An antibody Fv against a bacterial methyltransferase domain protein

A tryptophan in a loop, with a lysine beside it and a glutamate close by, marks this site on a bacterial methylated-DNA-[protein]-cysteine S-methyltransferase DNA binding domain-containing protein. Helices on either side add acidic and nonpolar side chains.

Target sequence: MELTVEKKLKIDEIVVSIKWGEITQFGDIAEMVWGKRYCGSVVGKYLFSQRGREDYPWWRVVNRDNHPVASIEALSRLENEGHKMRNGRIVKEK

Starting Fv: VH: EVQLQESGPSLVKPSQTLSLTCSVTGDSVNFLYRSWIRKFPGNKLEYMGYIFFGGRTSYHPSLKSRISITRDTSKNQYYLQLNSVTTEDTATYYCARGNLEYWGQGTSVTVSS VL: DIVLTQSPATLSVTPGDSVSLSCRASQSVRKVLHWYQQKSHESPRLLIKYASTLVSGIPSRFSGSGSGTDFTLSINSVETEDFGMYFCQQDYGRPETFGGGTKLEIK

Modelled complex:
């Protein structure tokens, strides 16, 4: 799957919509953009490159195991949004 | 162009279930958050809840016991069901998507005997 | 619930005046505060997101500022099409809540 300008814009629209205190999976974004869940790594690589972007909540996207983009900043931001973090991943509430 | 249109009854009796439909054109109902908001007499707005990709829902805590938001991708529609209504549920109901940048035109619902 | 208090309840102005509308939150919502306009017989329209980001297609006479608990919507040189209701909304806490609104009306 290629990452065209059109696909980047669609990823951006999804990511900026993610509500404060909520999360979305890389695979869900890939399915929304390409119709195929297994392109989640393409989304992850793109979001890693967007870490410096103003008003862009790249840290709210995680894999199926609740690991965000590999960054200490992501962990800090997720904690500030009320998530409990353990071993680099979000621990879900019951 | 993305468009949302509410439809359903304008009058519902107390204790009945209010059922509304949001018909979506211009994108997929599976795309982004799909919300229901209502405006009471006196201009008070209330965010009722949403459905998101994969079927995840979130509801206002005061409504949680009687609200359901569902969707039908084949019809490109999503739905509000509000059980056991009272006159206090009289409002204009809106569907909206995303960070509420697109709204339907609203549908007025009166709950009255 | 996070309560948003809008003031004044009504603001009467002449076209060409510049105005500011206040929204105060009962606890910090950081910058997760949005502004909507609703004219008579219309649906709400998103004007400002995240306290200060102007939505595409909204005239530049609208601006927003603030963070934490105190927020302001400013309209520079009010035009006749600007009269109506203005609501703030927070999307920081759950449930999401709206302010009670400010009516902008012609003097």
């Amino acid at each position: 799957m290629e990452l065209t300008v059109e696909k980047k814009l669609k990823i951006d629209e999804i990511v900026v919509s993610i509500k404060w205190g909520e999360i979305t999976q890389f695979g869900d974004i890939a399915e929304m953009v390409w119709g195929k869940r297994y392109c989640g790594s393409v989304v992850g690589k793109y979001l890693f490159s967007q870490r410096g972007r103003e008003d862009y909540p790249w840290w709210r996207v995680v894999n199926r195991d609740n690991h965000p983009v590999a960054s200490i900043e992501a962990l800090s931001r997720l904690e500030n949004e009320g998530h409990k973090m353990r071993n680099g991943r979000i621990v879900k509430e019951k | 162009e993305v468009q949302l249109q509410e439809s359903g009854p304008s009058l519902v009796k107390p204790s009945q279930t209010l059922s509304l439909t949001c018909s979506v054109t211009g994108d997929s109902v599976n795309f982004l958050y799909r919300s229901w908001i209502r405006k009471f007499p006196g201009n008070k707005l209330e965010y009722m809840g949403y459905i998101f990709f994969g079927g995840r829902t979130s509801y206002h805590p005061s409504l949680k016991s009687r609200i359901s938001i569902t969707r039908d991708t084949s019809k490109n529609q999503y739905y509000l069901q509000l059980n056991s209504v009272t006159t206090e549920d009289t409002a204009t109901y809106y569907c909206a998507r995303g960070n509420l940048e697109y709204w339907g035109q609203g549908t007025s619902v009166t709950v009255s005997s | 619930d996070i309560v948003l208090t809008q003031s004044p309840a009504t603001l009467s102005v002449t076209p060409g005046d510049s105005v500011s509308l206040s929204c105060r939150a009962s606890q910090s919502v950081r910058k997760v505060l949005h502004w909507y306009q609703q004219k008579s017989h219309e649906s709400p329209r998103l004007l400002i997101k995240y306290a200060s980001t102007l939505v595409s297609g909204i005239p530049s006479r609208f601006s927003g500022s603030g963070s934490g608990t105190d927020f302001t919507l400013s309209i520079n040189s009010v035009e006749t099409e600007d009269f109506g209701m203005y609501f703030c909304q927070q999307d920081y806490g759950r449930p999401e809540t709206f302010g009670g609104g400010t009516k902008l009306e012609i003097k």

All structures and outcomes here come from computation, and none from experiment. Binder residues carry H: or L: for the heavy or light chain and are numbered sequentially along each chain; residues without a prefix are the target's. At the start, the heavy chain lies against the helices bearing Glu13, Ile14 and Met32, and both chains meet the loop holding Lys19, Trp20 and Glu22.

Round 1. The swaps are H:Phe31Tyr, H:Tyr33Gln and L:Arg94Asp. In CDR-H1, H:Phe31 lies against Lys10, Glu13, Ile14 and Met32, and H:Tyr33 hydrogen-bonds to Glu22 and the Lys19 backbone. In CDR-L3, L:Arg94 forms a salt bridge with Glu22. The variant ranks lower than the start. The glutamine bonds to the Ser17 backbone instead, and the aspartate finds no steady partner. Depriving Glu22 of these partners is a likely cause.

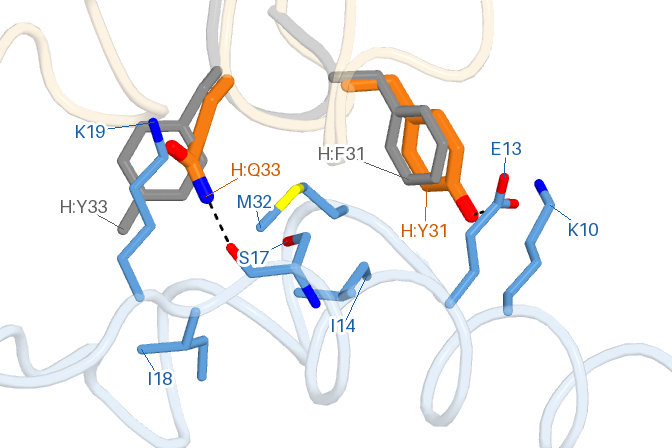
H:Phe31Tyr and H:Tyr33Gln near Glu13, Ser17 and Lys19, with old side chains gray, new ones orange and target residues blue. Each close-up shows one of several predicted models, with close polar atoms joined by dashes; some don't hold up in repeat predictions, and the text doesn't count them.

Round 2. L:Arg30Tyr replaces a CDR-L1 arginine that grazes Trp20 and Asn80, and L:Arg94Tyr replaces the one paired with Glu22. Predicted binding is weaker. Neither tyrosine makes a lasting contact, and a neutral ring is probably a poor substitute for a positive charge beside Glu22.

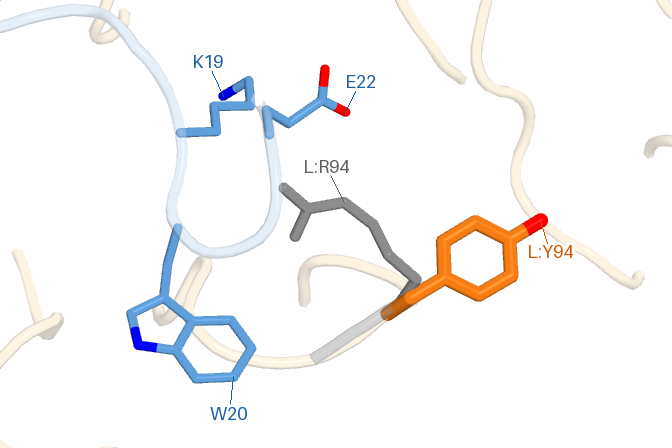
L:Arg94Tyr with Lys19, Trp20 and Glu22.

Round 3. L:Thr53Gln and L:Val55Leu alter CDR-L2, where the threonine just reaches Asp55 and the valine has no regular contact. The result is a predicted gain, and both swaps enter the running best. The longer glutamine hydrogen-bonds to Asp55, a plausible source of the gain. The leucine stays out of contact, while nearby L:Tyr50 settles against Trp20.

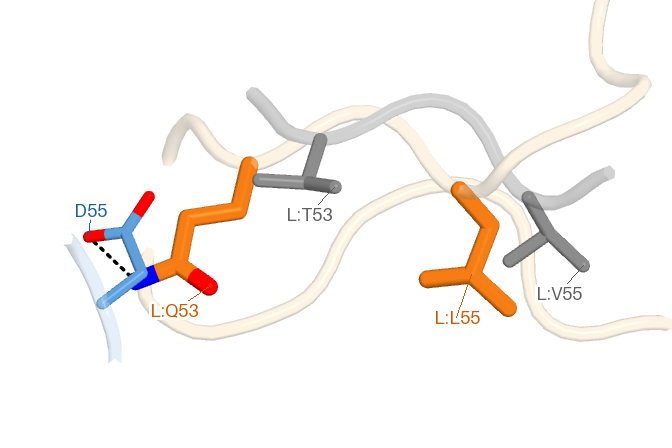
L:Thr53Gln and L:Val55Leu with the target's Asp55.

Round 4. H:Phe31Tyr adds a hydroxyl to the ring beside Lys10 and Glu13, and H:Phe53Leu removes a CDR-H2 ring resting on Asp28, Glu31 and Met32. The variant ranks about level with the running best and is not kept. The tyrosine bonds to Glu13 and the Lys10 backbone, and the leucine meets Ile14, Asp28 and Ile29. Both swaps may be tolerated, or their effects may cancel.

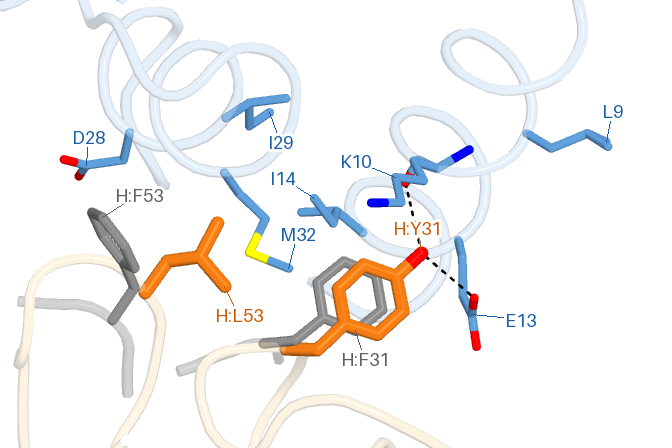
H:Phe31Tyr and H:Phe53Leu among Lys10, Glu13, Ile14, Asp28 and Met32.

Round 5. H:Gly54Pro changes a CDR-H2 glycine with no steady contact, and H:Glu101Asp shortens a CDR-H3 acid lying close to Glu13. This design ranks higher and becomes the running best. The aspartate stays clear of Glu13, the proline brushes Asp28, and H:Phe52 gains contact with Met32. Less repulsion between acids, a stiffer loop, or both could be responsible.

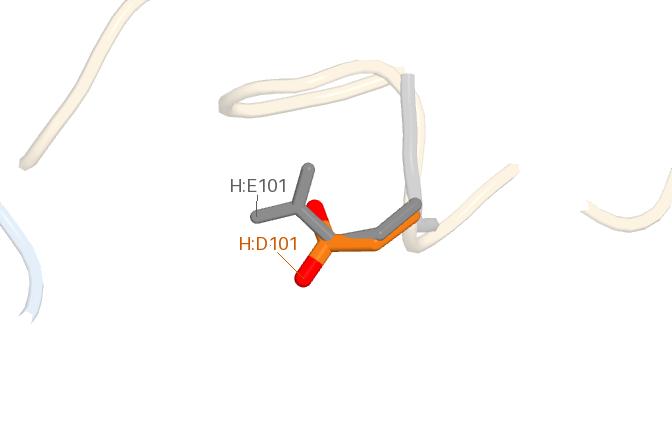
H:Glu101Asp, with no target residue near enough to draw.

Round 6. H:Phe52Ser, L:Tyr92Phe and L:Arg94Tyr come together. The old residues touch Thr24 and Met32, Trp20, and Glu22, respectively. A large predicted loss follows. L:Phe92 still lies against Trp20, but the serine and the new tyrosine engage nothing. As in round 2, the missing salt bridge is suspect, here perhaps compounded by lost packing in CDR-H2.

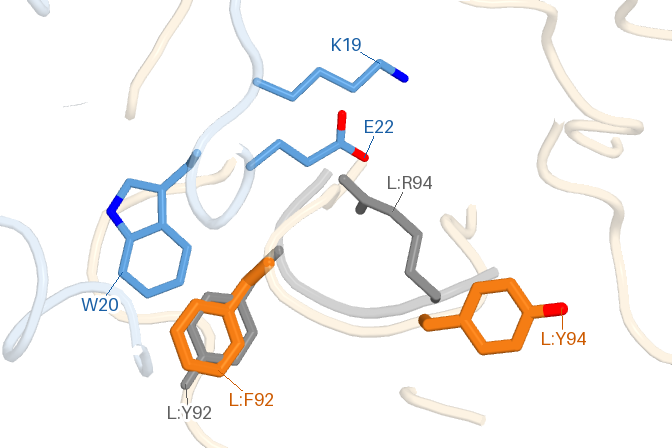
L:Arg94Tyr and L:Tyr92Phe beside Lys19, Trp20 and Glu22.

Round 7. L:Val32Ile in CDR-L1 and L:Tyr92Asn in CDR-L3 change side chains that both rest on Trp20. The pair ranks lower. Isoleucine keeps the contact, asparagine only skims the ring, and L:Tyr50 lets go of Trp20 and Arg60. The fit around the tryptophan seems disturbed, though either swap could be the cause.

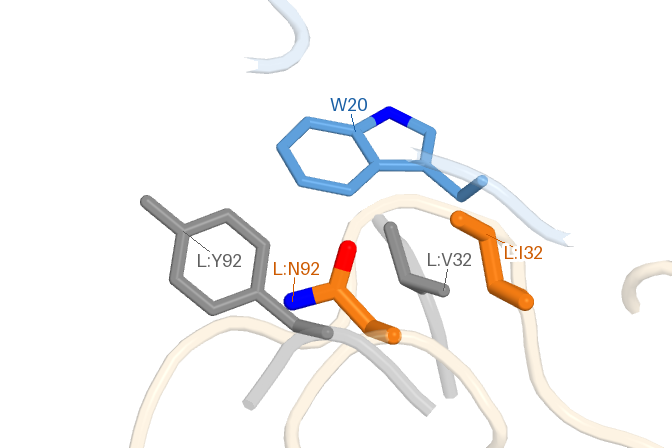
L:Val32Ile and L:Tyr92Asn around Trp20.

Round 8. The swaps are H:Phe31Tyr, H:Leu32Arg and H:Asn99Ser. The first two positions cover Glu13 and Ile14, while H:Asn99 in CDR-H3 lightly touches Val16 and Ser17. Predicted binding is much weaker. The tyrosine shifts to Met32, the arginine makes only glancing contact, the serine makes none, and H:Arg97 loses its salt bridge with Glu13. A long, charged side chain probably fits badly against nonpolar Ile14.

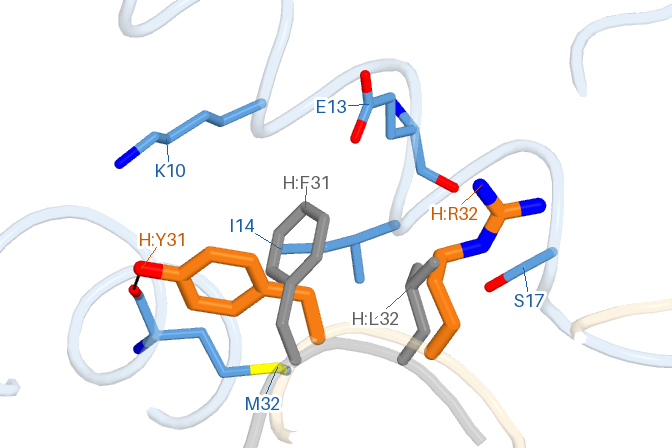
H:Phe31Tyr and H:Leu32Arg with Glu13, Ile14, Ser17 and Met32.

Round 9. H:Arg97Ile replaces the CDR-H3 partner of Glu13, and L:Tyr92Arg replaces a ring lying on Trp20. The design ranks far lower. The new arginine maintains contact with Trp20, but isoleucine cannot pair with Glu13, and H:Phe31 slips off Lys10 and Ile14. This suggests that the salt bridge helps hold the heavy chain against that helix.

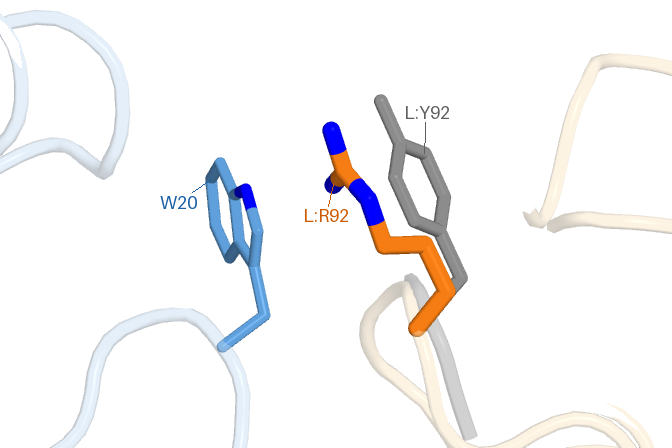
L:Tyr92Arg beside Trp20, with the old binder overlaid on the new pose.

Round 10. H:Asn30Leu, H:Phe31Tyr and H:Asn99Pro are combined. H:Asn30 grazes Met32, H:Phe31 covers Lys10, Glu13 and Ile14, and H:Asn99 brushes Val16 and Ser17. The outcome is a predicted loss. Leucine and tyrosine both press on Met32, but the ring leaves Lys10 and Glu13, and the proline has no steady contact. The added nonpolar packing apparently fails to repay what is given up.

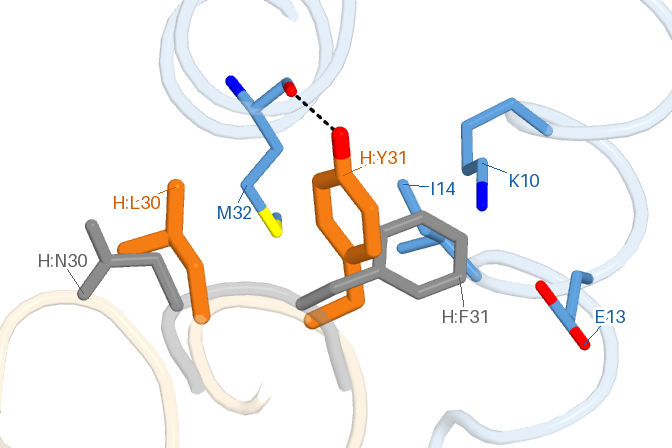
H:Phe31Tyr and H:Asn30Leu with Lys10, Glu13, Ile14 and Met32.

Round 11. H:Phe31His, L:Val32Leu and L:Asp91His alter, in turn, the ring on the Glu13 helix, a contact with Trp20 and a CDR-L3 salt bridge with Lys19. The predicted loss is large. None of the new side chains holds on to the target, the binder shifts position, and H:Tyr33 loses its bond to Glu22. With separate patches disrupted at once, no single swap can be blamed.

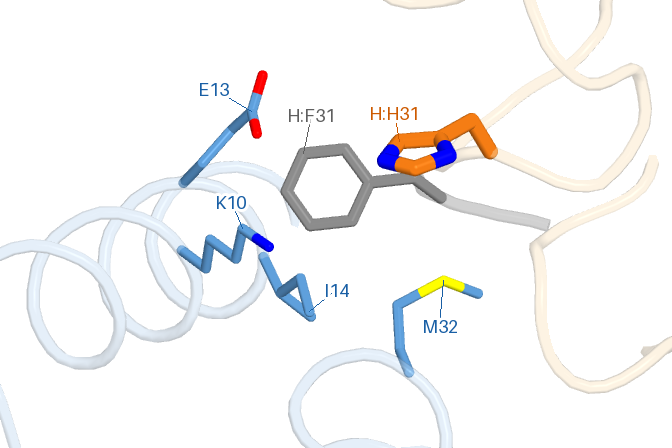
H:Phe31His with Lys10, Glu13, Ile14 and Met32.

Round 12. H:Phe53Leu again removes the ring on Asp28, Glu31 and Met32, while L:Asp91Asn and L:Arg94Gln neutralize partners of Lys19 and Glu22. Predicted binding weakens. All three new residues make only faint contact. Since H:Phe53Leu is part of the level result in round 4, trading salt bridges for neutral amides is the likelier cost.

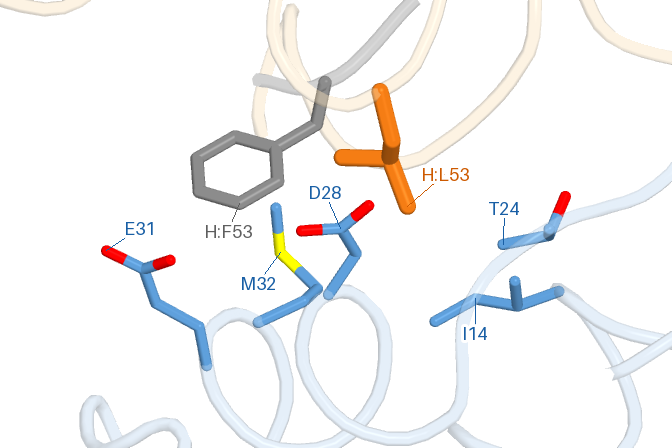
H:Phe53Leu among Ile14, Thr24, Asp28, Glu31 and Met32.

Round 13. H:Phe31Tyr, on the Glu13 helix, joins H:Tyr33Glu and L:Val32Leu. H:Tyr33 spans Ser17 to Lys19 and bonds to Glu22, and L:Val32 touches Trp20. This combination ranks far below the running best. H:Tyr31 bonds to Glu13, but the glutamate holds only Ser17 and the leucine loses Trp20. An acid probably cannot replace the broad ring and its hydrogen-bond donor near Glu22, and leucine may be the wrong shape for the valine's place.

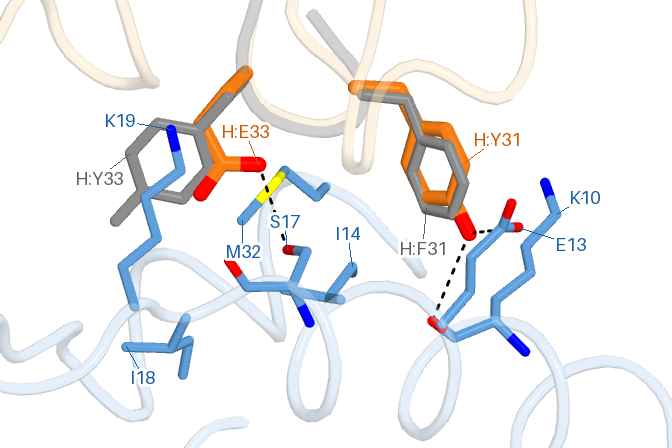
H:Phe31Tyr and H:Tyr33Glu near Glu13, Ser17, Ile18 and Lys19.

Round 14. The swaps are H:Phe52Gln, H:Gly55Asp and L:Tyr92Ser. The phenylalanine rests on Thr24 and Met32, the CDR-H2 glycine has no regular contact, and the tyrosine lies on Trp20. Predicted binding is stronger, and all three pass into the running best. The glutamine hydrogen-bonds to the Ile23 backbone, the aspartate has no partner, and the serine only skims Trp20. H:Leu32 gains contact with Ser17 and Ile18. The new bond, which serine does not make in round 6, and this repacking may outweigh the lost rings.

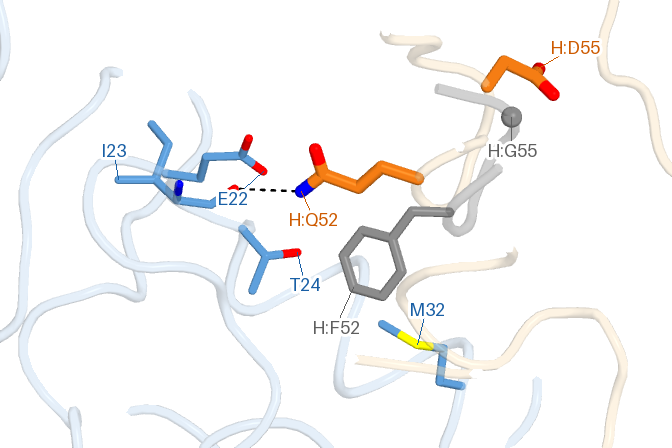
H:Phe52Gln and H:Gly55Asp with Glu22, Ile23, Thr24 and Met32.

Round 15. H:Asn30Arg changes a residue grazing Met32, H:Tyr50Leu removes a CDR-H2 ring that lies on Lys19 and bonds to Glu22, and L:Tyr50Lys replaces a hydrogen-bond partner of Arg60. The variant ranks much lower. Its placement on the target is too uncertain for contacts to explain the result. On chemistry alone, losing a donor to Glu22 and putting lysine near Arg60 could both hurt.

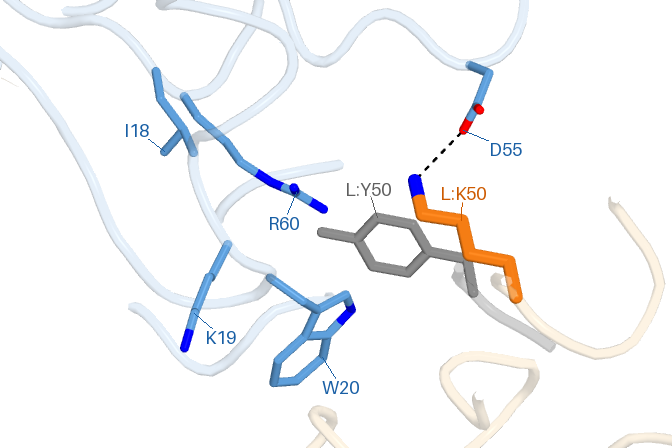
L:Tyr50Lys with Trp20, Asp55 and Arg60.

Round 16. H:Pro54Asn and H:Asn99Val replace residues in light contact, the first with Asp28 and the second with Val16 and Ser17. They bring a large predicted loss. The new side chains brush the same residues, so their own contacts do not explain it. H:Phe31 and H:Leu32 lose some packing, possibly through a change in loop shape.

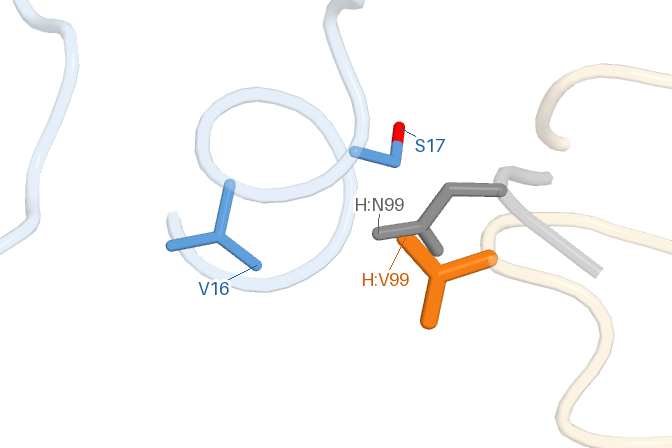
H:Asn99Val beside Val16 and Ser17.

The best design overall comes from round 14 and ranks far higher than the start, with a confidently predicted interface. It carries H:Phe52Gln, H:Gly54Pro, H:Gly55Asp, H:Glu101Asp, L:Thr53Gln, L:Val55Leu and L:Tyr92Ser.

Final Fv: VH: EVQLQESGPSLVKPSQTLSLTCSVTGDSVNFLYRSWIRKFPGNKLEYMGYIQFPDRTSYHPSLKSRISITRDTSKNQYYLQLNSVTTEDTATYYCARGNLDYWGQGTSVTVSS VL: DIVLTQSPATLSVTPGDSVSLSCRASQSVRKVLHWYQQKSHESPRLLIKYASQLLSGIPSRFSGSGSGTDFTLSINSVETEDFGMYFCQQDSGRPETFGGGTKLEIK

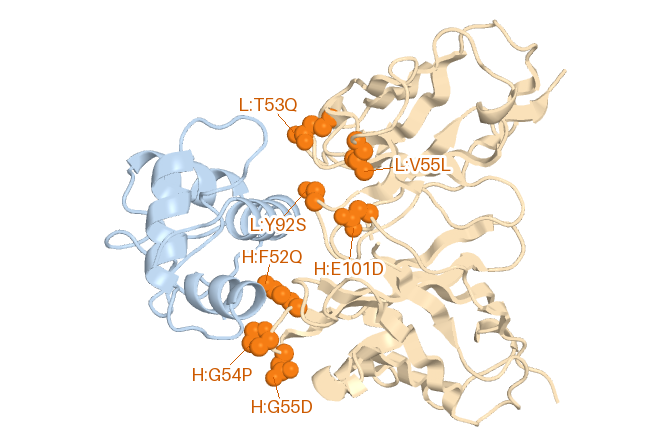
The final complex, with the target pale blue, the binder pale orange and side chains that differ from the start as orange spheres.

Because no swap is tested alone, the preferences of single positions remain inferences. At the target's loop, the predictions favor complementary charges backed by tyrosines: L:Asp91 and L:Glu96 for Lys19, H:Arg56 and L:Arg94 for Glu22, and H:Tyr33 and H:Tyr50 touching both. Trp20 is suited by compact L:Val32, while a ring at L:92 appears dispensable. On the helices, the predictions favor nonpolar H:Phe31, H:Leu32 and H:Phe53, with H:Arg97 paired to Glu13 and the shorter acid at H:101. They also favor glutamines at H:52 and L:53, long enough to bond to the Ile23 backbone and Asp55, and keeping H:Pro54 and H:Asn99 despite their faint contacts.

The changes to avoid, on the same predictions, are removing the charges that pair with Glu13, Lys19 and Glu22, putting a charge at H:32 or H:33, and enlarging L:Val32.